Mutations in an antibody Fv designed against lipopolysaccharide heptosyltransferase 1

The target was lipopolysaccharide heptosyltransferase 1 from Pasteurellaceae, possibly a single domain of it. The site combined helix surfaces with neighbouring loops and strands, and the binder was an antibody Fv with a heavy chain (HC) and a light chain (LC). All structures and effects on binding came from computation, not experiment.

Target sequence: MIFFHSTTRDEKHWLEQEWKNLIEKMTALSVQIRLPWGNEKEKARAERLAQGKANVVVLPHLSLTDLAQQIAASQAVVSVDTGLAHLTAALDKPNITLYGATDPKLIGCYGKNQQYLFASNMAEISAEQVFSMLESRLNCCQ

Starting design: VH: EVQLVESGGGLVQPGGSLRLSCAASGFTFSDYNMVWVRQAPGKGLEWVAFINYKFGLKYYADTMKGRFTISRDNSKNTLYLQMNSLRAEDTAVYYCTRVDEDGIIMEVWGQGTLVTVSS VL: DIQMTQSPSSLSASVGDRVTITCSASSSVYDVYWYQQKPGKSPKPWIYRTSNLESGVPSRFSGSGSGTDFTLTISSLQPEDFATYYCQHYNGPRWTFGQGTKVEIK

Numbering is sequential along each chain, and residues without an HC or LC label are the target's. At the start, the HC gathered around A28, L29 and S30 and reached the helix bearing F131 and E135. The LC covered A73 to Q75 and formed a salt bridge from LC D31 to R34. Each trial was built on, and compared with, the best design so far, called the parent.

Trial 1 combined HC N33V, HC G103Y and LC S28Y, following which the binder was predicted to bind less tightly. It could not be placed reliably on the target. In the parent, HC N33 hydrogen-bonded to S30 and the A28 backbone, the HC G103 backbone bonded to S30, and LC S28 lay against A73. Valine cannot make those side-chain bonds, and either tyrosine may have crowded the interface.

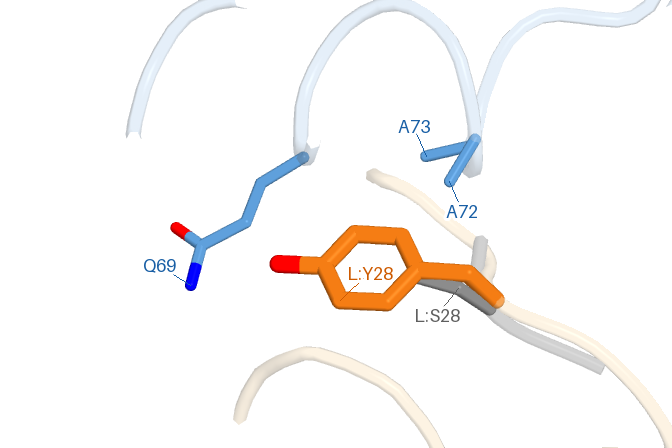
LC S28Y overlaid on the parent's pose near Q69, A72 and A73, with the old side chain gray, the new one orange and target residues blue. Here and below, any dashes link polar atoms that lie close in one sampled model; a bond that most other predictions lack is treated as absent in the text.

In trial 2, the prediction was that HC K58Q, HC D102F and LC V29I would strengthen binding. HC D102 had only grazed S30 and A54, whereas phenylalanine packed against A54. The other two positions stayed marginal, beside N139 and A73 respectively. Covering alanine's methyl group with a ring instead of a charge plausibly helped, although that mutation was not tested alone. This design became the parent.

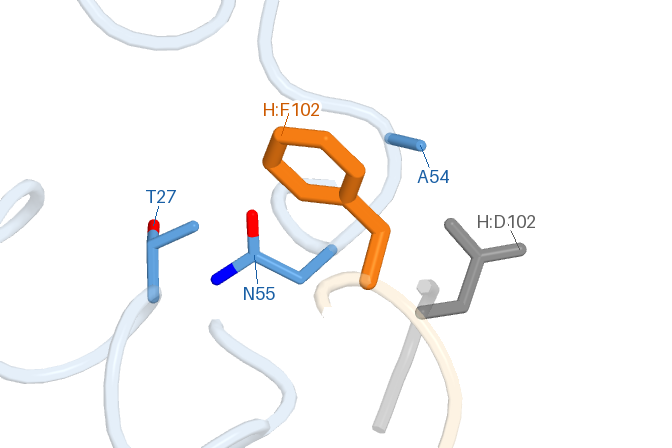
HC D102F with T27, A54 and N55.

In trial 3, LC Y90N with the reversion LC I29V was a computed gain for binding. LC Y90 had bonded to the L29 backbone and rested on S30, while asparagine only brushed S30 and Q32. LC position 29 still scarcely reached A73. Elsewhere, HC F50 gained packing on S30, HC F55 on F131 and HC F102 on G52, though HC K54 lost its salt bridge to E24. Removing the bulky tyrosine may have let the HC settle better. Both mutations were carried forward.

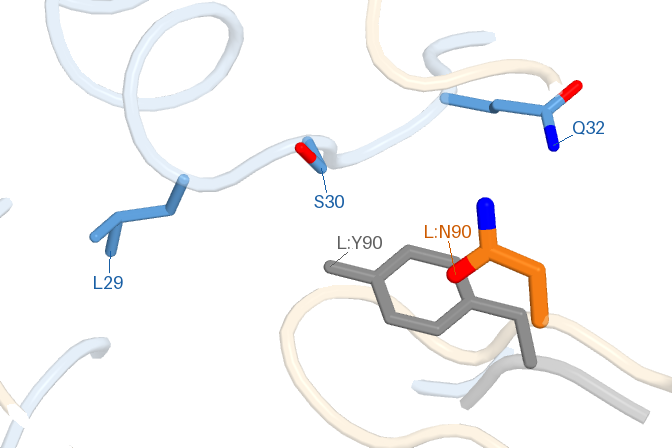
LC Y90N with L29, S30 and Q32.

Trial 4 introduced HC F55W, LC Y33H and LC N91W, and the modelled hold on the target was tighter. HC W55 kept phenylalanine's contacts with K25 and F131 and added A28 and L29. LC W91 kept asparagine's contact with Q75, adding S74 and a hydrogen bond to the A73 backbone. LC H33 lost tyrosine's bond to Q32. The broad indole rings probably covered enough extra surface to outweigh that loss. All three mutations entered the parent.

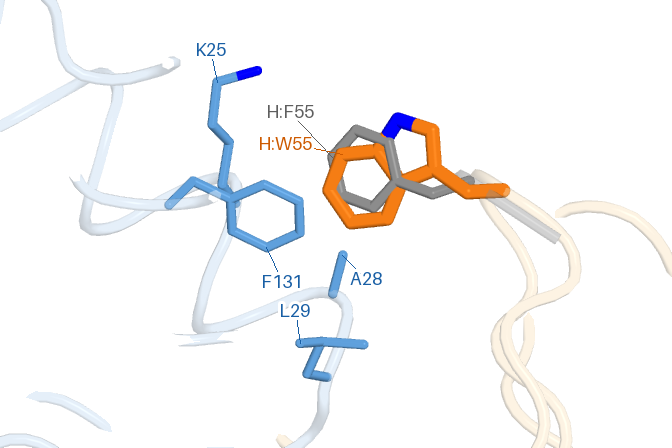
HC F55W with K25, A28, L29 and F131.

With HC L57G, LC R94F and LC W95L included, the trial 5 binder was expected to underperform the parent by a wide margin. Glycine replaced leucine's packing on E135 with a backbone hydrogen bond, LC F94 left Q142 and merely skimmed S132, and LC L95 lost a faint contact with S30. The binder shifted, losing HC contacts with K25, L29 and L138. The original side chains may have braced the loops.

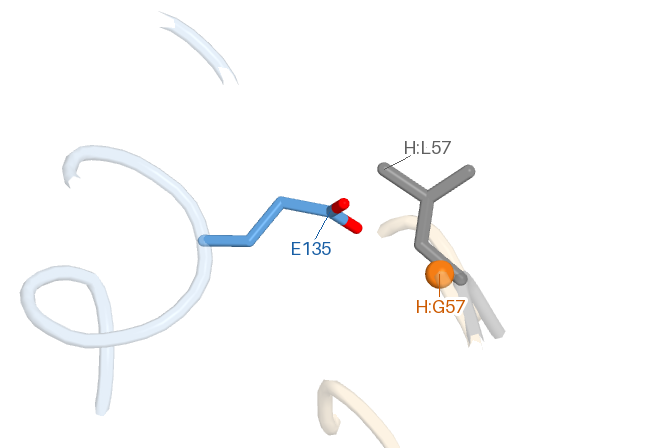
HC L57G beside E135, with the parent overlaid on the new pose.

Following HC Y59F and LC Y30F in trial 6, the binder was predicted to bind about as tightly as the parent. HC F59 lost the hydrogen bond to E135 but still lay on L138 and N139. LC F30 kept R34, A73 and S74, exchanging Q70 for M1 and I2. Both hydroxyls appeared dispensable, unless opposing effects cancelled. The parent was retained.

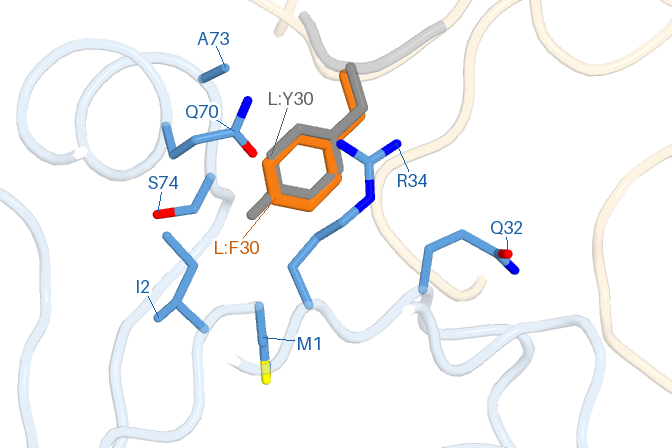
LC Y30F with M1, I2, R34, Q70, A73 and S74.

In trial 7, HC N33I, HC Y53E and HC L57E were predicted to make binding much weaker. No dependable pose emerged. Isoleucine could not reproduce the bonds from HC N33 to A28 and S30, and the glutamates replaced side chains that had packed on A28 and E135. HC E57 may also have been repelled by the acidic E135.

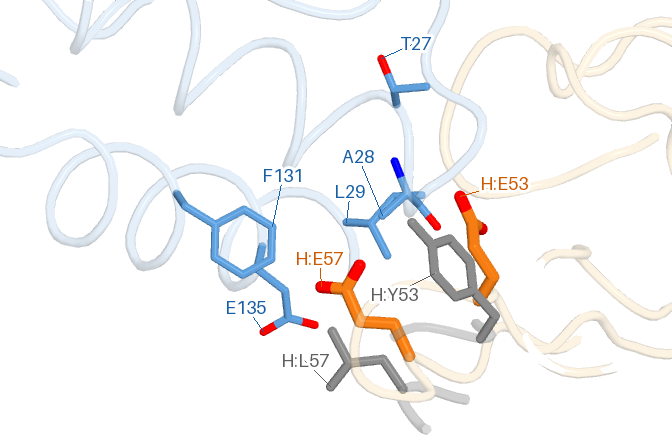
HC L57E and HC Y53E overlaid on the parent's pose near A28, L29, F131 and E135.

In trial 8, HC I104H with LC Y30K was a large computed loss for binding. The binder's placement was uncertain, leaving only the old contacts as a guide. HC I104 had covered A54, and LC Y30 had spanned R34, Q70, A73 and S74. Histidine is a more polar partner for alanine, and lysine would have brought a positive charge near R34, so either could have hurt.

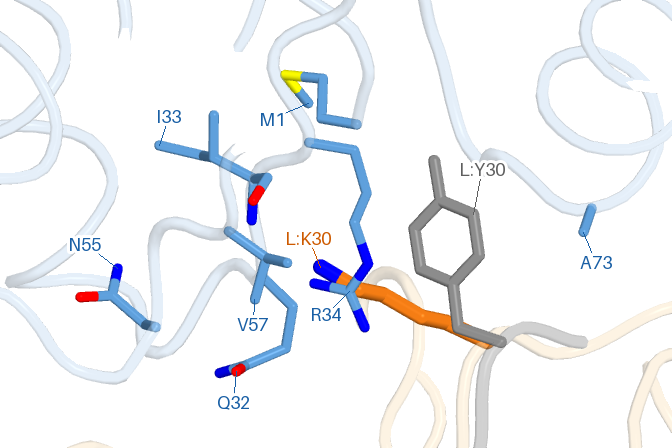
LC Y30K overlaid on the parent's pose near M1, Q32, R34 and A73.

Trial 9 introduced HC N33P, LC W91D and LC R94P, and the modelled hold was far looser, with no trustworthy pose. The mutations removed the HC N33 amide that bonded to A28 and S30, the indole lying along A73 to Q75, and the arginine touching Q142. Proline restricts the backbone, so the loops may also have been distorted.

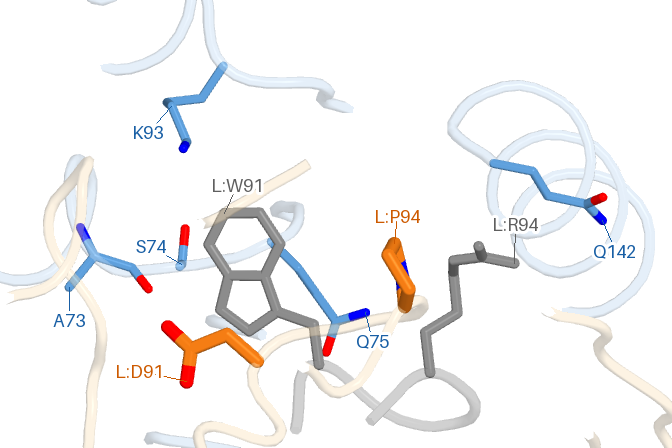
LC W91D and LC R94P overlaid on the parent's pose near A73, S74, Q75 and Q142.

With LC Y30D and LC R49H, the trial 10 binder was expected to track the parent closely. LC D30 traded the ring's packing for a bond between its backbone and that of A73, while LC H49 bonded to Q32 instead of the A54 backbone. LC W91 and LC G92 lost their hydrogen bonds, and HC F50 left L29. A negative charge near R34 may have compensated, though no new salt bridge appeared. Neither mutation was kept.

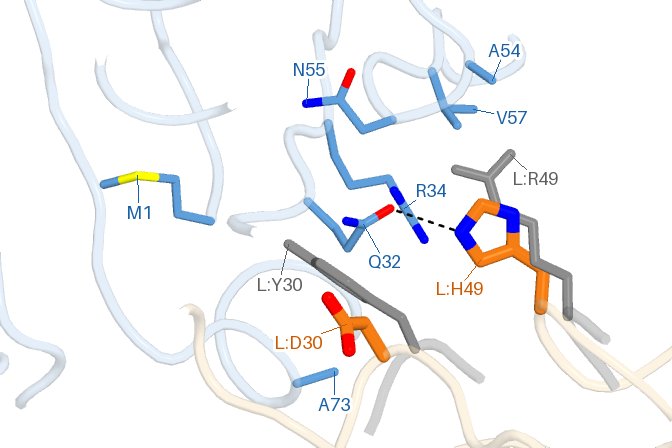
LC Y30D and LC R49H with Q32, R34, A54 and A73.

Following HC K54L and LC V29G in trial 11, the binder was predicted to bind far less tightly. Leucine kept A28 and added F131, while glycine swapped a glancing contact with A73 for similar ones with R34 and Q70. The binder moved: HC N33 bonded to the backbone of T27 instead of A28, and HC F50 and HC N52 came off L29. Glycine may have loosened its loop, or leucine favored a poorer seating.

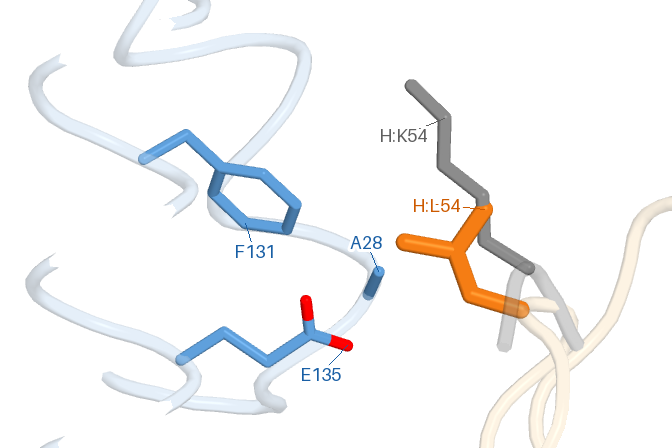
HC K54L near A28, F131 and E135, with the parent overlaid on the new pose.

In trial 12, the prediction was that HC N52I and LC R49V would weaken binding. Isoleucine packed on A28 and L29 but lacked asparagine's bond to the A28 backbone. Valine lost arginine's bond to the A54 backbone and hardly reached Q32. HC N33 also lost its bond to S30, and HC F50 left L29 and S30. New contacts from HC Y59 and LC Y30 apparently fell short of replacing these.

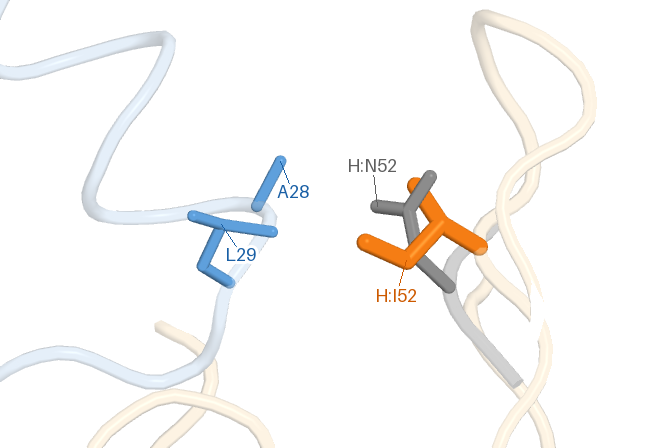
HC N52I with A28 and L29.

In trial 13, HC Q58Y with LC R94A was a large predicted loss. Where glutamine had grazed N139, tyrosine packed on C141 and Q142, while alanine gave up arginine's contact with Q142. The binder repositioned and gained some contacts, but HC F50 lost L29, HC K54 lost A28 and HC Y59 lost its bond to E135. Packing at the edge seemingly came at the expense of the centre.

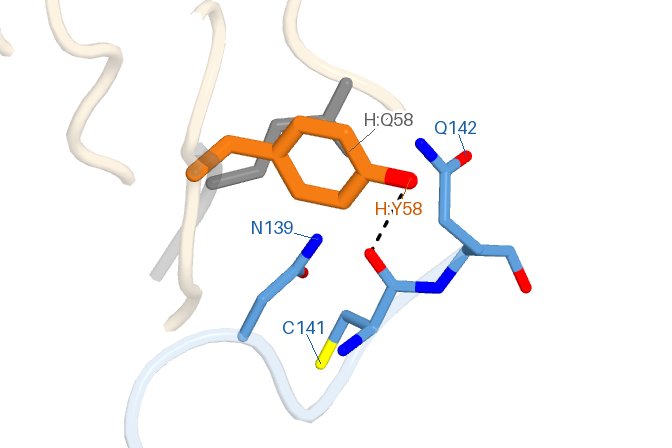
HC Q58Y near N139, C141 and Q142, with the parent overlaid on the new pose.

Trial 14 introduced HC I104A, LC Y30F and LC P93D, and the modelled hold was much looser. Alanine no longer reached A54, and aspartate only brushed L138, where proline had packed. HC contacts with L29, S30 and E135 were also lost. LC F30 made the same contacts as in the neutral trial 6, which pointed to the other two mutations as likelier causes.

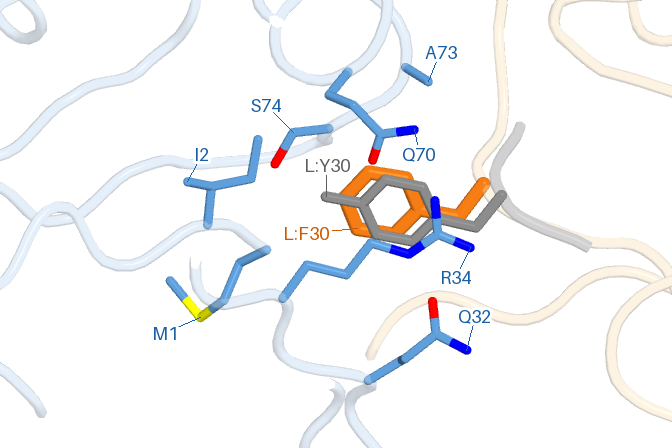
LC Y30F among M1, I2, Q32, R34, A73 and S74.

With HC E101D, HC I104D and LC R94Q, the trial 15 binder was expected to fall far short of the parent. Its position on the target was unresolved. The original residues had, respectively, skimmed T27, covered A54 and leaned on Q142. Putting a carboxylate against the nonpolar A54 was a plausible cost, but could not be separated from the other mutations.

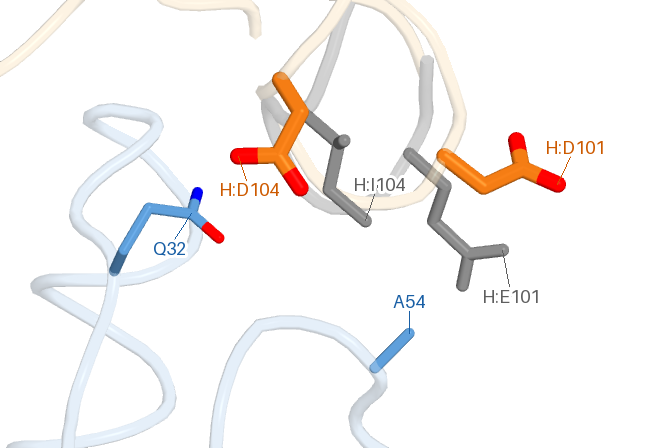
HC I104D and HC E101D overlaid on the parent's pose near Q32 and A54.

Following HC F50V and LC Y30S in trial 16, the binder was predicted to bind less tightly. Valine lost phenylalanine's packing on L29 and S30, and HC N52 and HC W55 also came off L29. Serine covered less than tyrosine but hydrogen-bonded to R34 and A73. Since that tyrosine had been replaced without net loss in trial 10, thinner packing around L29 was the likelier explanation.

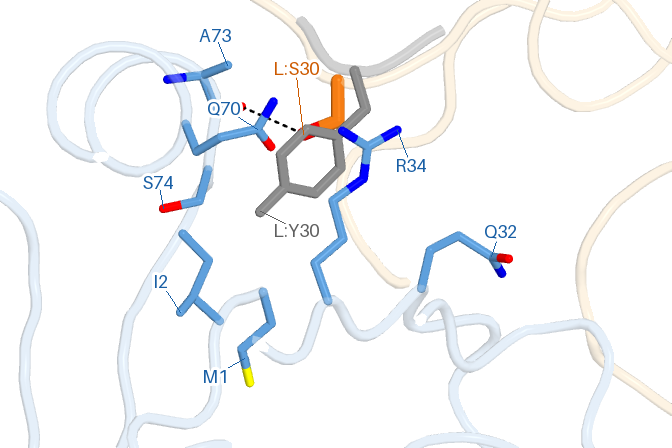
LC Y30S with R34, Q70, A73 and S74.

The best design came from trial 4, with a confidently modelled interface and far better predicted binding than the start. It carried HC F55W, HC K58Q, HC D102F, LC Y33H, LC Y90N and LC N91W.

Final design: VH: EVQLVESGGGLVQPGGSLRLSCAASGFTFSDYNMVWVRQAPGKGLEWVAFINYKWGLQYYADTMKGRFTISRDNSKNTLYLQMNSLRAEDTAVYYCTRVDEFGIIMEVWGQGTLVTVSS VL: DIQMTQSPSSLSASVGDRVTITCSASSSVYDVHWYQQKPGKSPKPWIYRTSNLESGVPSRFSGSGSGTDFTLTISSLQPEDFATYYCQHNWGPRWTFGQGTKVEIK

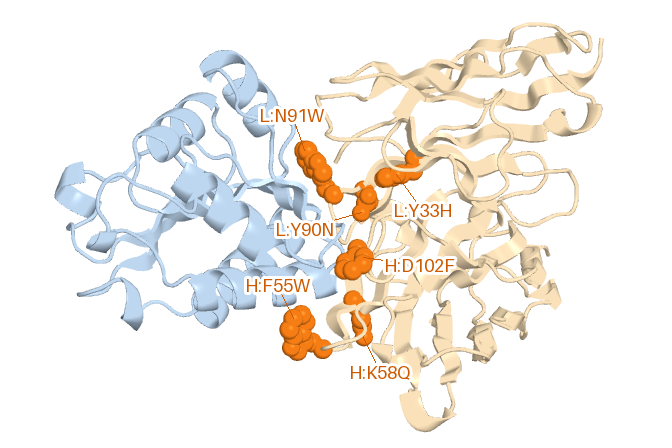
The whole final complex, with the target pale blue, the binder pale orange and side chains that differ from the start as orange spheres.

Because mutations came in groups, preferences at single positions remained inferences. Around A28 to S30, the predictions favored hydrogen-bonding amides at HC N33 and HC N52, flanked by aromatics at HC F50 and HC W55. They favored nonpolar bulk over A54 from HC F102 and HC I104, and an indole along A73 to Q75 from LC W91. LC D31 paired with R34, while HC L57, LC P93 and LC R94 held the stretch from E135 to Q142. There was latitude for phenylalanine at HC position 59, and for phenylalanine or aspartate at LC position 30. The predictions argued against nonpolar replacements for the two HC asparagines, small or polar residues at HC position 104, like charges beside R34 or E135, new glycines or prolines in the loops, and extra contacts that pulled the HC away from A28 and L29.